Side-chain preferences of a nanobody designed against a NIPSNAP domain-containing protein

The target, from a NIPSNAP domain-containing protein of Pseudomonadota, had the sequence: MIVDQRIYTLHPGKVPEWVAAMTNGGFAIQQPVLGRCMGYYVSEFGPLNQIVHLWGYDSLEDRAARRAELRSIPAWNEIRDQLMPAVHHQENRLLLPADFAKPAAWGVR

The starting binder, a 123-residue nanobody, had the sequence: EVQLLESGGGEVQPGGSLRLSCAASGFTFFSRSMSWYRQAPGKQREWVSTITPRGKTFYAESVKGRFTISRDNAKNTLYLQMSSLRAEDTAVYYCATPHVNEDGEFDYRYIYWGQGTLVTVKP

This is the structural model for those sequences.
């Protein structure tokens, strides 16, 4: 079991556009395909203009398959193409859950 | 070679129903997302619906609640059940699947298309 933490730093003023696109259809596509959103956040303090979102997967192979499936959806690709120019910088981390602190929602996949 | 062949188009009265089929060959059907697109006369081709290998379905807002995409992996066949048809649904309907590159990833910029099947909703 793995967690993909994704951190997108957007150009100033672009967070509202990102949130609007995800609210108006983007998340409704992304979440059922990727399966387990463990958190989706905008930065309030510290580094500004960031979107931080976390996704749980059974394995790296599961992650690869689900992300490829997401990229195969024309409506998602249209939203992705709209949003990618807003991204200044992006990074991710592969995380392993600590057994003593596993989220309760993890077990229901 | 990827081959996609649509059928089931025809003329129908407003409020009527049609079921489109797309026979697929030349690729591993069960592992591919499959889509329907349509092109009305003088318009750009527009996305209608997608079904993923995991069975998730997505629809353009203009067809939600009226169209149902489905697949039969044993027969390598994609379907579109259209109901409550309207004059604006008149178009050539295309079966489509994205290209898979050498790394096994979908390249959404390149799409294989069928020849299309015409649906006409009479006034």
């Amino acid at each position: 079991m793995i967690v993909d933490q994704r951190i997108y730093t957007l150009h100033p003023g672009k967070v509202p556009e990102w949130v609007a696109a995800m609210t108006n259809g983007g998340f409704a596509i992304q979440q059922p395909v990727l399966g387990r959103c463990m958190g989706y956040y905008v930065s309030e303090f510290g580094p500004l203009n960031q979107i931080v979102h976390l996704w749980g997967y059974d394995s790296l192979e599961d992650r690869a398959a689900r992300r490829a499936e997401l990229r195969s959806i024309p409506a998602w690709n249209e939203i992705r193409d709209q949003l990618m120019p807003a991204v200044h910088h992006q990074e991710n981390r592969l995380l392993l859950p600590a057994d003593f602190a596993k989220p309760a929602a993890w077990g229901v996949r | 070679e990827v081959q996609l062949l649509e059928s089931g188009g025809g003329e129908v009265q407003p409020g009527g129903s049609l079921r489109l089929s797309c026979a697929a060959s030349g690729f591993t059907f069960f592992s591919r997302s499959m889509s329907w697109y349509r092109q009305a006369p003088g318009k750009q081709r527009e996305w209608v619906s997608t079904i993923t290998p995991r069975g998730k379905t997505f629809y353009a807002e203009s067809v939600k609640g009226r169209f149902t995409i489905s697949r039969d992996n044993a027969k390598n066949t994609l379907y579109l059940q259209m109901s409550s048809l309207r004059a604006e649904d008149t178009a050539v309907y295309y079966c489509a699947t994205p290209h898979v590159n050498e790394d096994g990833e979908f390249d959404y910029r390149y799409i294989y298309w069928g020849q299309g099947t015409l649906v006409t909703v009479k006034p």

The site was largely helical, centred on target residues 28 to 33 and 62 to 77. With each chain numbered sequentially, not by an antibody scheme, the binder's CDR2 set Phe58 against a hydrophobic patch and Thr52 and Arg54 against a charged one. Ser33 of CDR1, framework Trp47, and Phe106 and Tyr108 of CDR3 gathered around target Ser72 and its neighbours. All structures and outcomes here were computed, not measured in an assay. Each variant was built on and compared with the baseline, the best design up to that point.

The first variant combined Lys56Arg, Pro98Ser and Phe106Ile. Lys56 had touched target Pro32, Pro98 had touched Ser72, and Phe106 had covered Ala68 and Ser72. The variant was predicted to bind more weakly than the baseline. It could not be placed reliably on the target, and the loss could not be assigned to any one mutation.

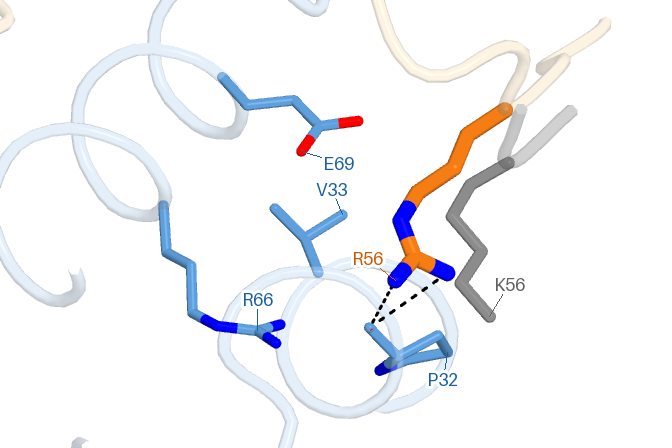
Lys56Arg near target Pro32, Val33, Arg66 and Glu69, with the old side chain gray, the new one orange and target residues blue. In every panel, a dashed line is a polar contact in that particular model; the text follows the consensus of the predictions, so the two can differ.

Phe58Val removed the ring that lay on target Ile29, Val33 and Ile73. Modelled binding was on par with that of the baseline, which was retained. Valine reached Ile29, Pro32 and Ile73, while salt bridges from binder Arg54 to target Glu69 and binder Glu105 to target Arg71 lapsed. A new backbone hydrogen bond between Arg54 and Glu69 may have compensated in part.

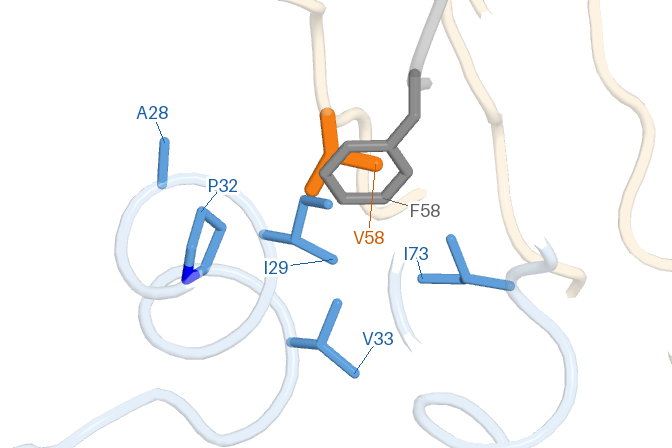
Phe58Val beside target Ile29, Pro32, Val33 and Ile73.

Tyr108Asp replaced a residue that rested on target Asn77 and hydrogen-bonded to Asp81. Bearing this mutation, the binder was expected to bind less strongly. No dependable pose emerged, but a carboxylate near the acidic Asp81 could plausibly have been repelled.

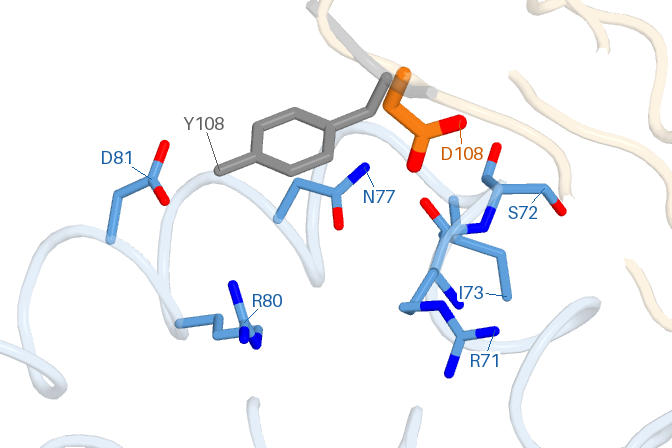
Tyr108Asp, overlaid on the baseline pose, near target Asn77, Arg80 and Asp81.

Phe106Gln put a polar amide in place of the ring covering target Ala68 and Ser72. The prediction was impaired binding. The binder's placement became uncertain, perhaps because flexible glutamine lacked a broad face to lay over these small residues.

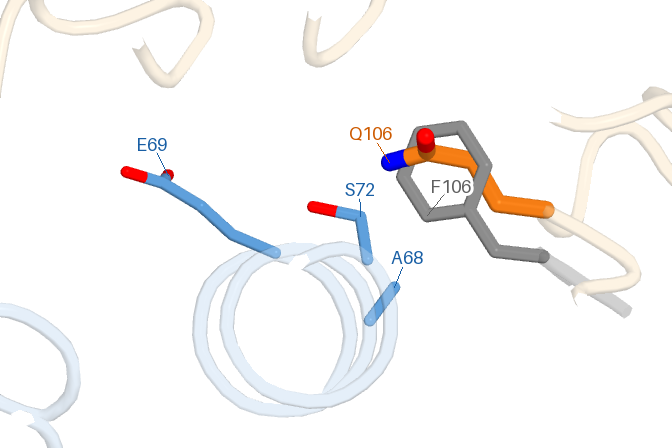
Phe106Gln, overlaid on the baseline pose, near target Ala68, Glu69 and Ser72.

Phe106Tyr added a hydroxyl to the same ring over target Ala68 and Ser72. This variant was predicted to bind more strongly and became the baseline. Tyrosine lay against Ser72 and gained no contact, so the contacts did not explain the improvement. An aromatic ring with a polar tip may have suited this partly polar surface.

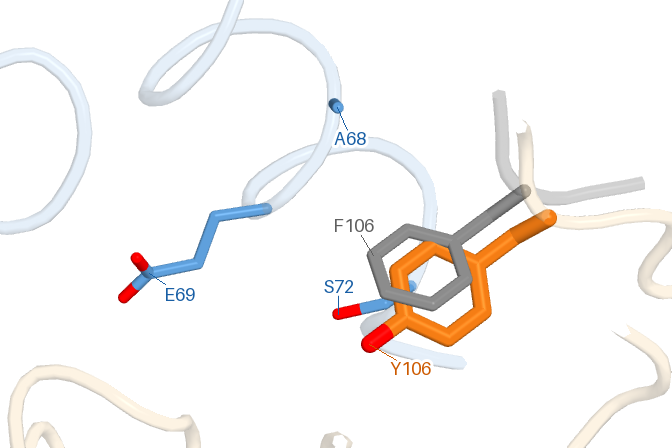
Phe106Tyr beside target Ala68, Glu69 and Ser72.

Ser33Tyr, Ser35Gly and Phe58Arg were made together. Ser33 had hydrogen-bonded to target Ser72, Ser35 had grazed Pro74, and Phe58 had covered Ile29, Val33 and Ile73. Computed binding was far weaker than that of the baseline, with no credible pose. Crowding at Ser72, a loosened binder strand or a charge on the hydrophobic patch could each have contributed.

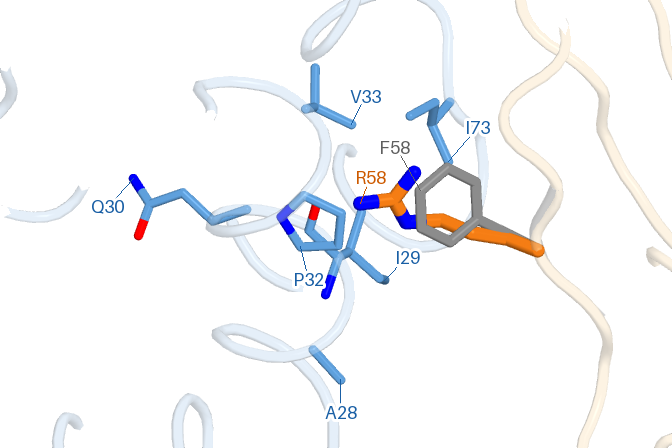
Phe58Arg, overlaid on the baseline pose, near target Ile29, Val33 and Ile73.

Phe58Ile offered a branched aliphatic side chain to target Ile29, Val33 and Ile73 in place of the ring. With it, the binder was modelled as binding less strongly. Isoleucine kept all three partners, although binder Thr50 lost target Pro74. Valine had caused the same loss without penalty on the earlier baseline, so the contacts left the difference unexplained.

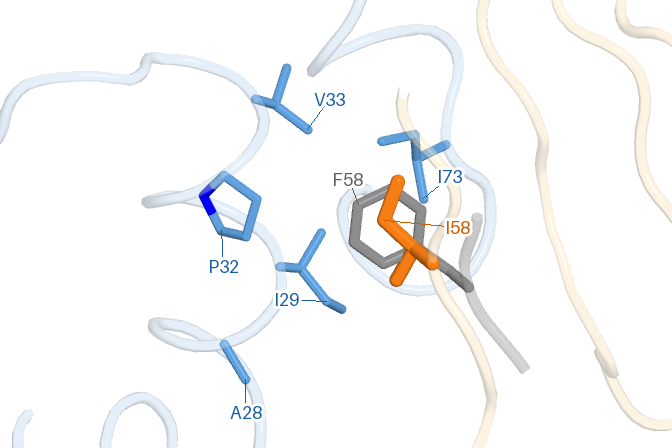
Phe58Ile beside target Ile29, Val33 and Ile73.

Thr50Ser removed a methyl group from a CDR2 residue then resting on target Pro74. The model indicated severely impaired binding and gave no reliable arrangement of the chains. The methyl may have filled a small space at the interface or steadied neighbouring binder side chains.

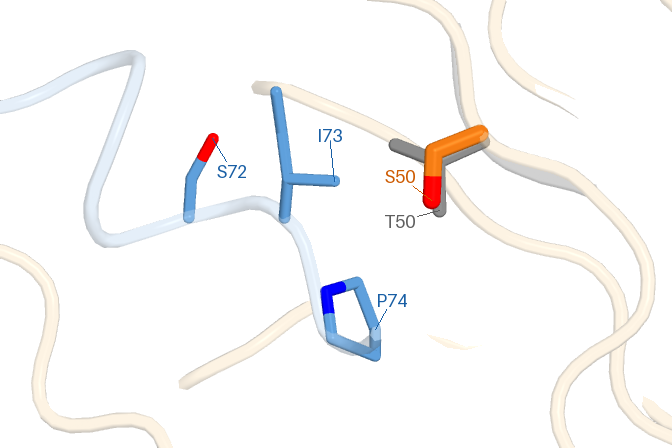
Thr50Ser near target Ser72, Ile73 and Pro74.

Phe30Ser, Val100Ile and Tyr108Thr came next. Phe30 and Val100 had no persistent target contact, whereas Tyr108 in this baseline lay on target Asn77 and Arg80 and hydrogen-bonded to Arg80 and Asp81. The variant was expected to bind more strongly, and all three mutations were carried forward. Ser30 and Ile100 made no lasting contact either, and Thr108 only brushed target Arg71 and Asn77. The tyrosine's hydrogen bonds thus appeared dispensable in this combination, but the source of the gain was unresolved.

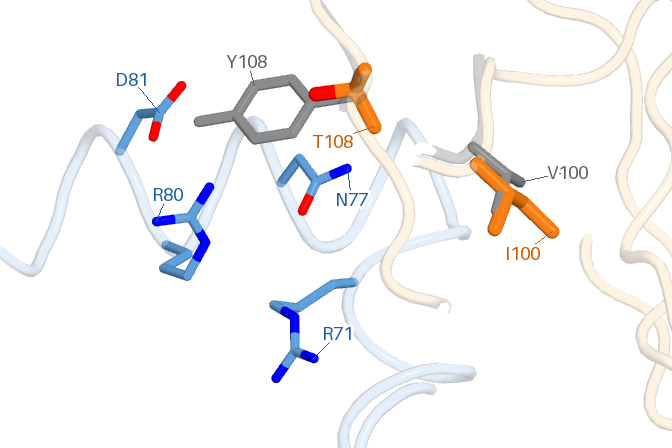
Tyr108Thr and Val100Ile with target Arg71, Asn77, Arg80 and Asp81.

Pro53Tyr replaced a CDR2 proline that touched target Glu69. Predicted binding was weaker than that of the baseline. Tyrosine kept that contact and hydrogen-bonded to the backbone of target Ala65, but binder Arg54 lost its salt bridge to Asp62 and binder Tyr106 left Ala68. Proline's rigidity may have held the loop in a shape worth more than the added bond.

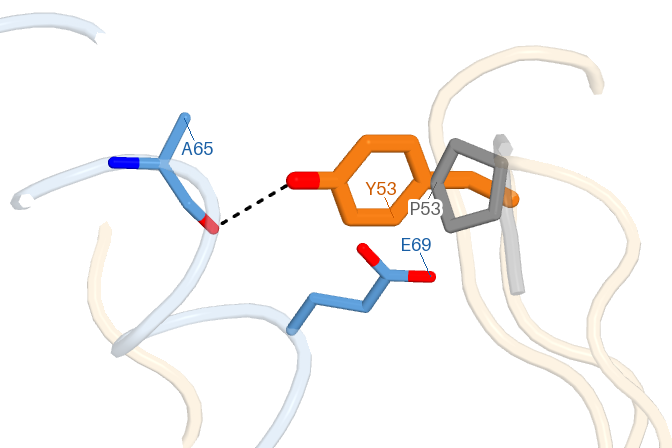
Pro53Tyr beside target Ala65 and Glu69.

Arg32Tyr altered a CDR1 residue with no stable target contact. Carrying it, the binder was predicted to bind less strongly. Tyrosine made no stable contact either, so any cause was presumably indirect, through loop shape or overall charge.

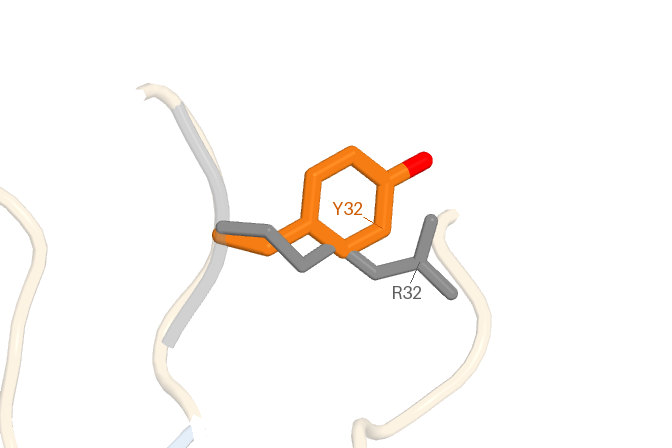
Arg32Tyr, with no target residue close enough to be drawn.

Thr52Leu replaced a residue that hydrogen-bonded to target Glu69 and touched Ile73. The computed result was greatly impaired binding. Leucine contacted target Val33, Glu69 and Ile73, but its side chain could form no hydrogen bond. A larger, nonpolar group against the carboxylate probably cost more than the extra packing returned.

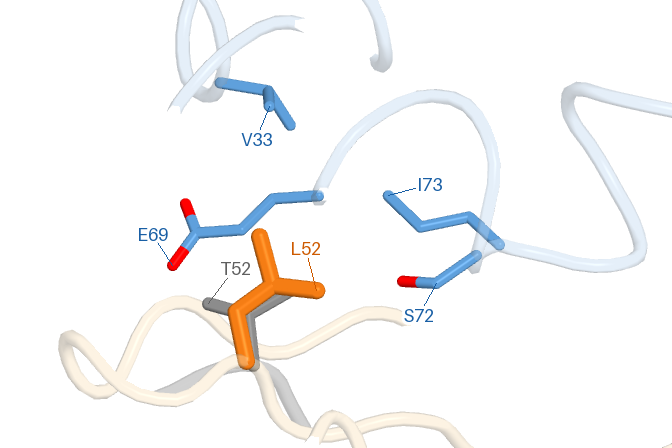
Thr52Leu among target Val33, Glu69, Ser72 and Ile73.

Arg54Val, Phe58His and Tyr106Thr were combined. Arg54 had formed salt bridges with target Asp62 and Glu69, Phe58 had covered the hydrophobic patch, and Tyr106 had lain on Ala68 and Ser72. The variant was predicted to bind far more weakly, and its pose was unresolved. Losing charge pairing and two large rings at once was a plausible cause, though their shares could not be separated.

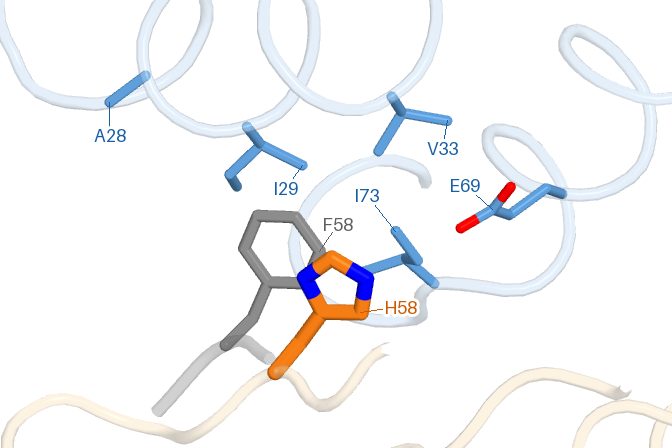
Phe58His near target Ile29, Val33, Glu69 and Ile73.

Thr50Ile, Thr52Arg and Arg54Asn all fell in CDR2. Thr50 had skimmed target residues 72 to 74, Thr52 had engaged Glu69 and Ile73, and Arg54 had paired with Asp62 and Glu69. Modelled binding was far below that of the baseline. Without a trustworthy pose, crowding at the threonine positions and loss of the salt bridges remained conjectures.

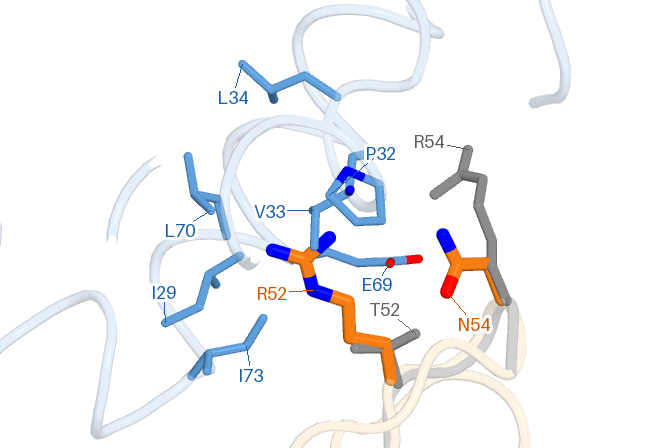
Arg54Asn and Thr52Arg, overlaid on the baseline pose, near target Val33, Glu69 and Ile73.

Ser33Ala, Lys56Phe and Tyr106Phe changed, respectively, the hydrogen-bond partner of target Ser72, the residue on Pro32 and the ring over Ala68 and Ser72. With these mutations, the binder was expected to bind much less strongly. Ala33 scarcely reached Ser72, Phe56 lay on Pro32 and Val33, and Phe106 kept only Ser72. Reversing the favorable Phe106Tyr probably contributed, as may the lost Ser33 hydrogen bond, but no mutation was isolated here.

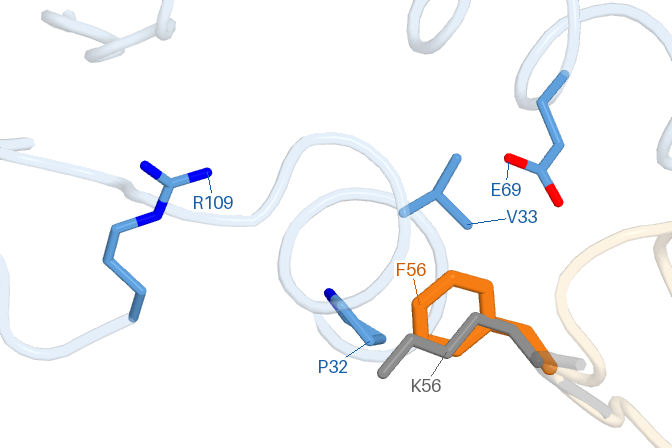
Lys56Phe near target Pro32, Val33, Glu69 and Arg109.

Thr50Met lengthened a side chain in light contact with target Ser72, Ile73 and Pro74. The prediction was sharply impaired binding, with no settled pose. Since serine had also fared badly, the position seemed to need threonine's particular size and branching.

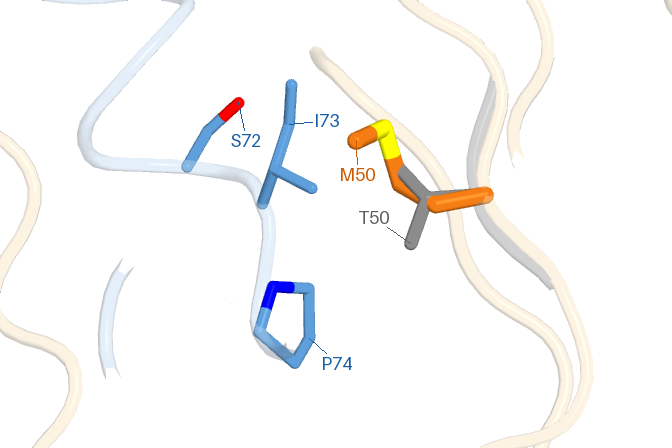
Thr50Met, overlaid on the baseline pose, near target Ser72, Ile73 and Pro74.

Lys56Asn exchanged the lysine on target Pro32 for a shorter, neutral residue. The variant was predicted to bind more strongly and became the baseline. Asparagine kept the Pro32 contact, while binder Thr52 lost its hydrogen bond to target Glu69. No new contact explained the gain, although removing a positive charge in the vicinity of target Arg66 may have helped.

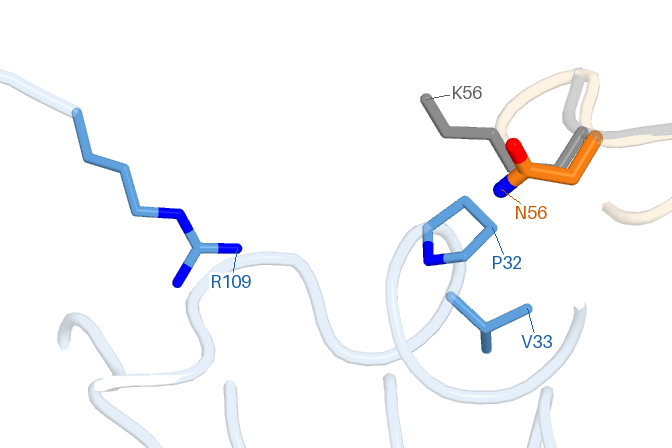
Lys56Asn beside target Pro32, Val33 and Arg109.

Arg54Tyr replaced the arginine that bridged target Asp62 and Glu69 while lying against the like-charged Arg66. Computed binding was weaker than that of the baseline. Tyrosine touched only Glu69, and binder Pro53 and Asn56 lost their packing, although Thr52 regained its hydrogen bond. The salt bridges had apparently outweighed any repulsion from Arg66.

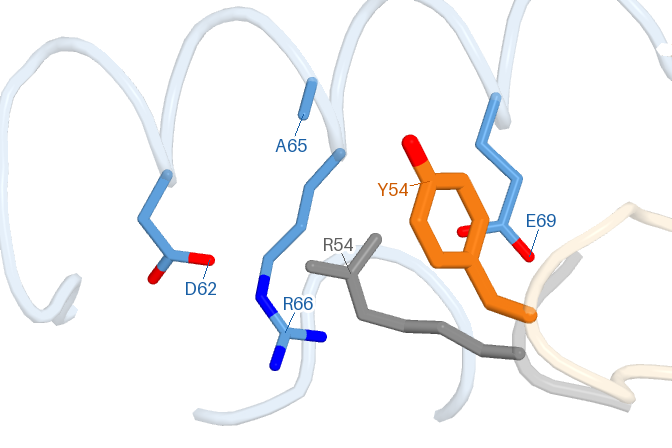
Arg54Tyr near target Asp62, Ala65, Arg66 and Glu69.

The best design overall carried Phe30Ser, Lys56Asn, Val100Ile, Phe106Tyr and Tyr108Thr. It was predicted to bind far better than the start, with moderate confidence in the modelled interface. Its sequence was: EVQLLESGGGEVQPGGSLRLSCAASGFTFSSRSMSWYRQAPGKQREWVSTITPRGNTFYAESVKGRFTISRDNAKNTLYLQMSSLRAEDTAVYYCATPHINEDGEYDTRYIYWGQGTLVTVKP

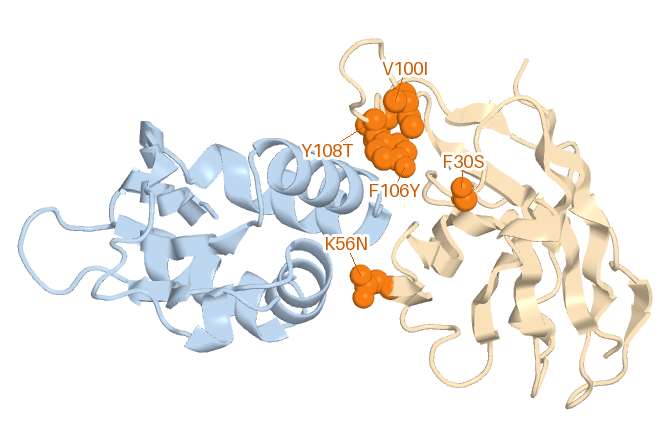
The final complex, with the target pale blue, the binder pale orange and side chains that differ from the start as orange spheres.

For this target, the predictions favored an interface carried mainly by CDR2. Binder Arg54 paired with target Asp62 and Glu69, proline preceded it at 53, and compact threonines at 50 and 52 met target Ile73. The Thr52 hydrogen bond was absent from the best design, suggesting that size mattered more there. The target patch of Ile29, Val33 and Ile73 suited phenylalanine at binder position 58, where valine was comparable and isoleucine poorer, and asparagine was preferred to lysine at 56.

Around target Ser72, the favored binder had tyrosine at 106 and kept its hydrogen-bonding Ser33, which was changed only in combination. Binder Trp47, never varied, lay on target Pro74 and Ala75. The predictions argued against resizing Thr50, placing bulky residues at 52 or 53, removing the charge at 54 or the ring at 106, and introducing aspartate at 108 or tyrosine at 32. Added contacts alone were a poor guide to predicted binding.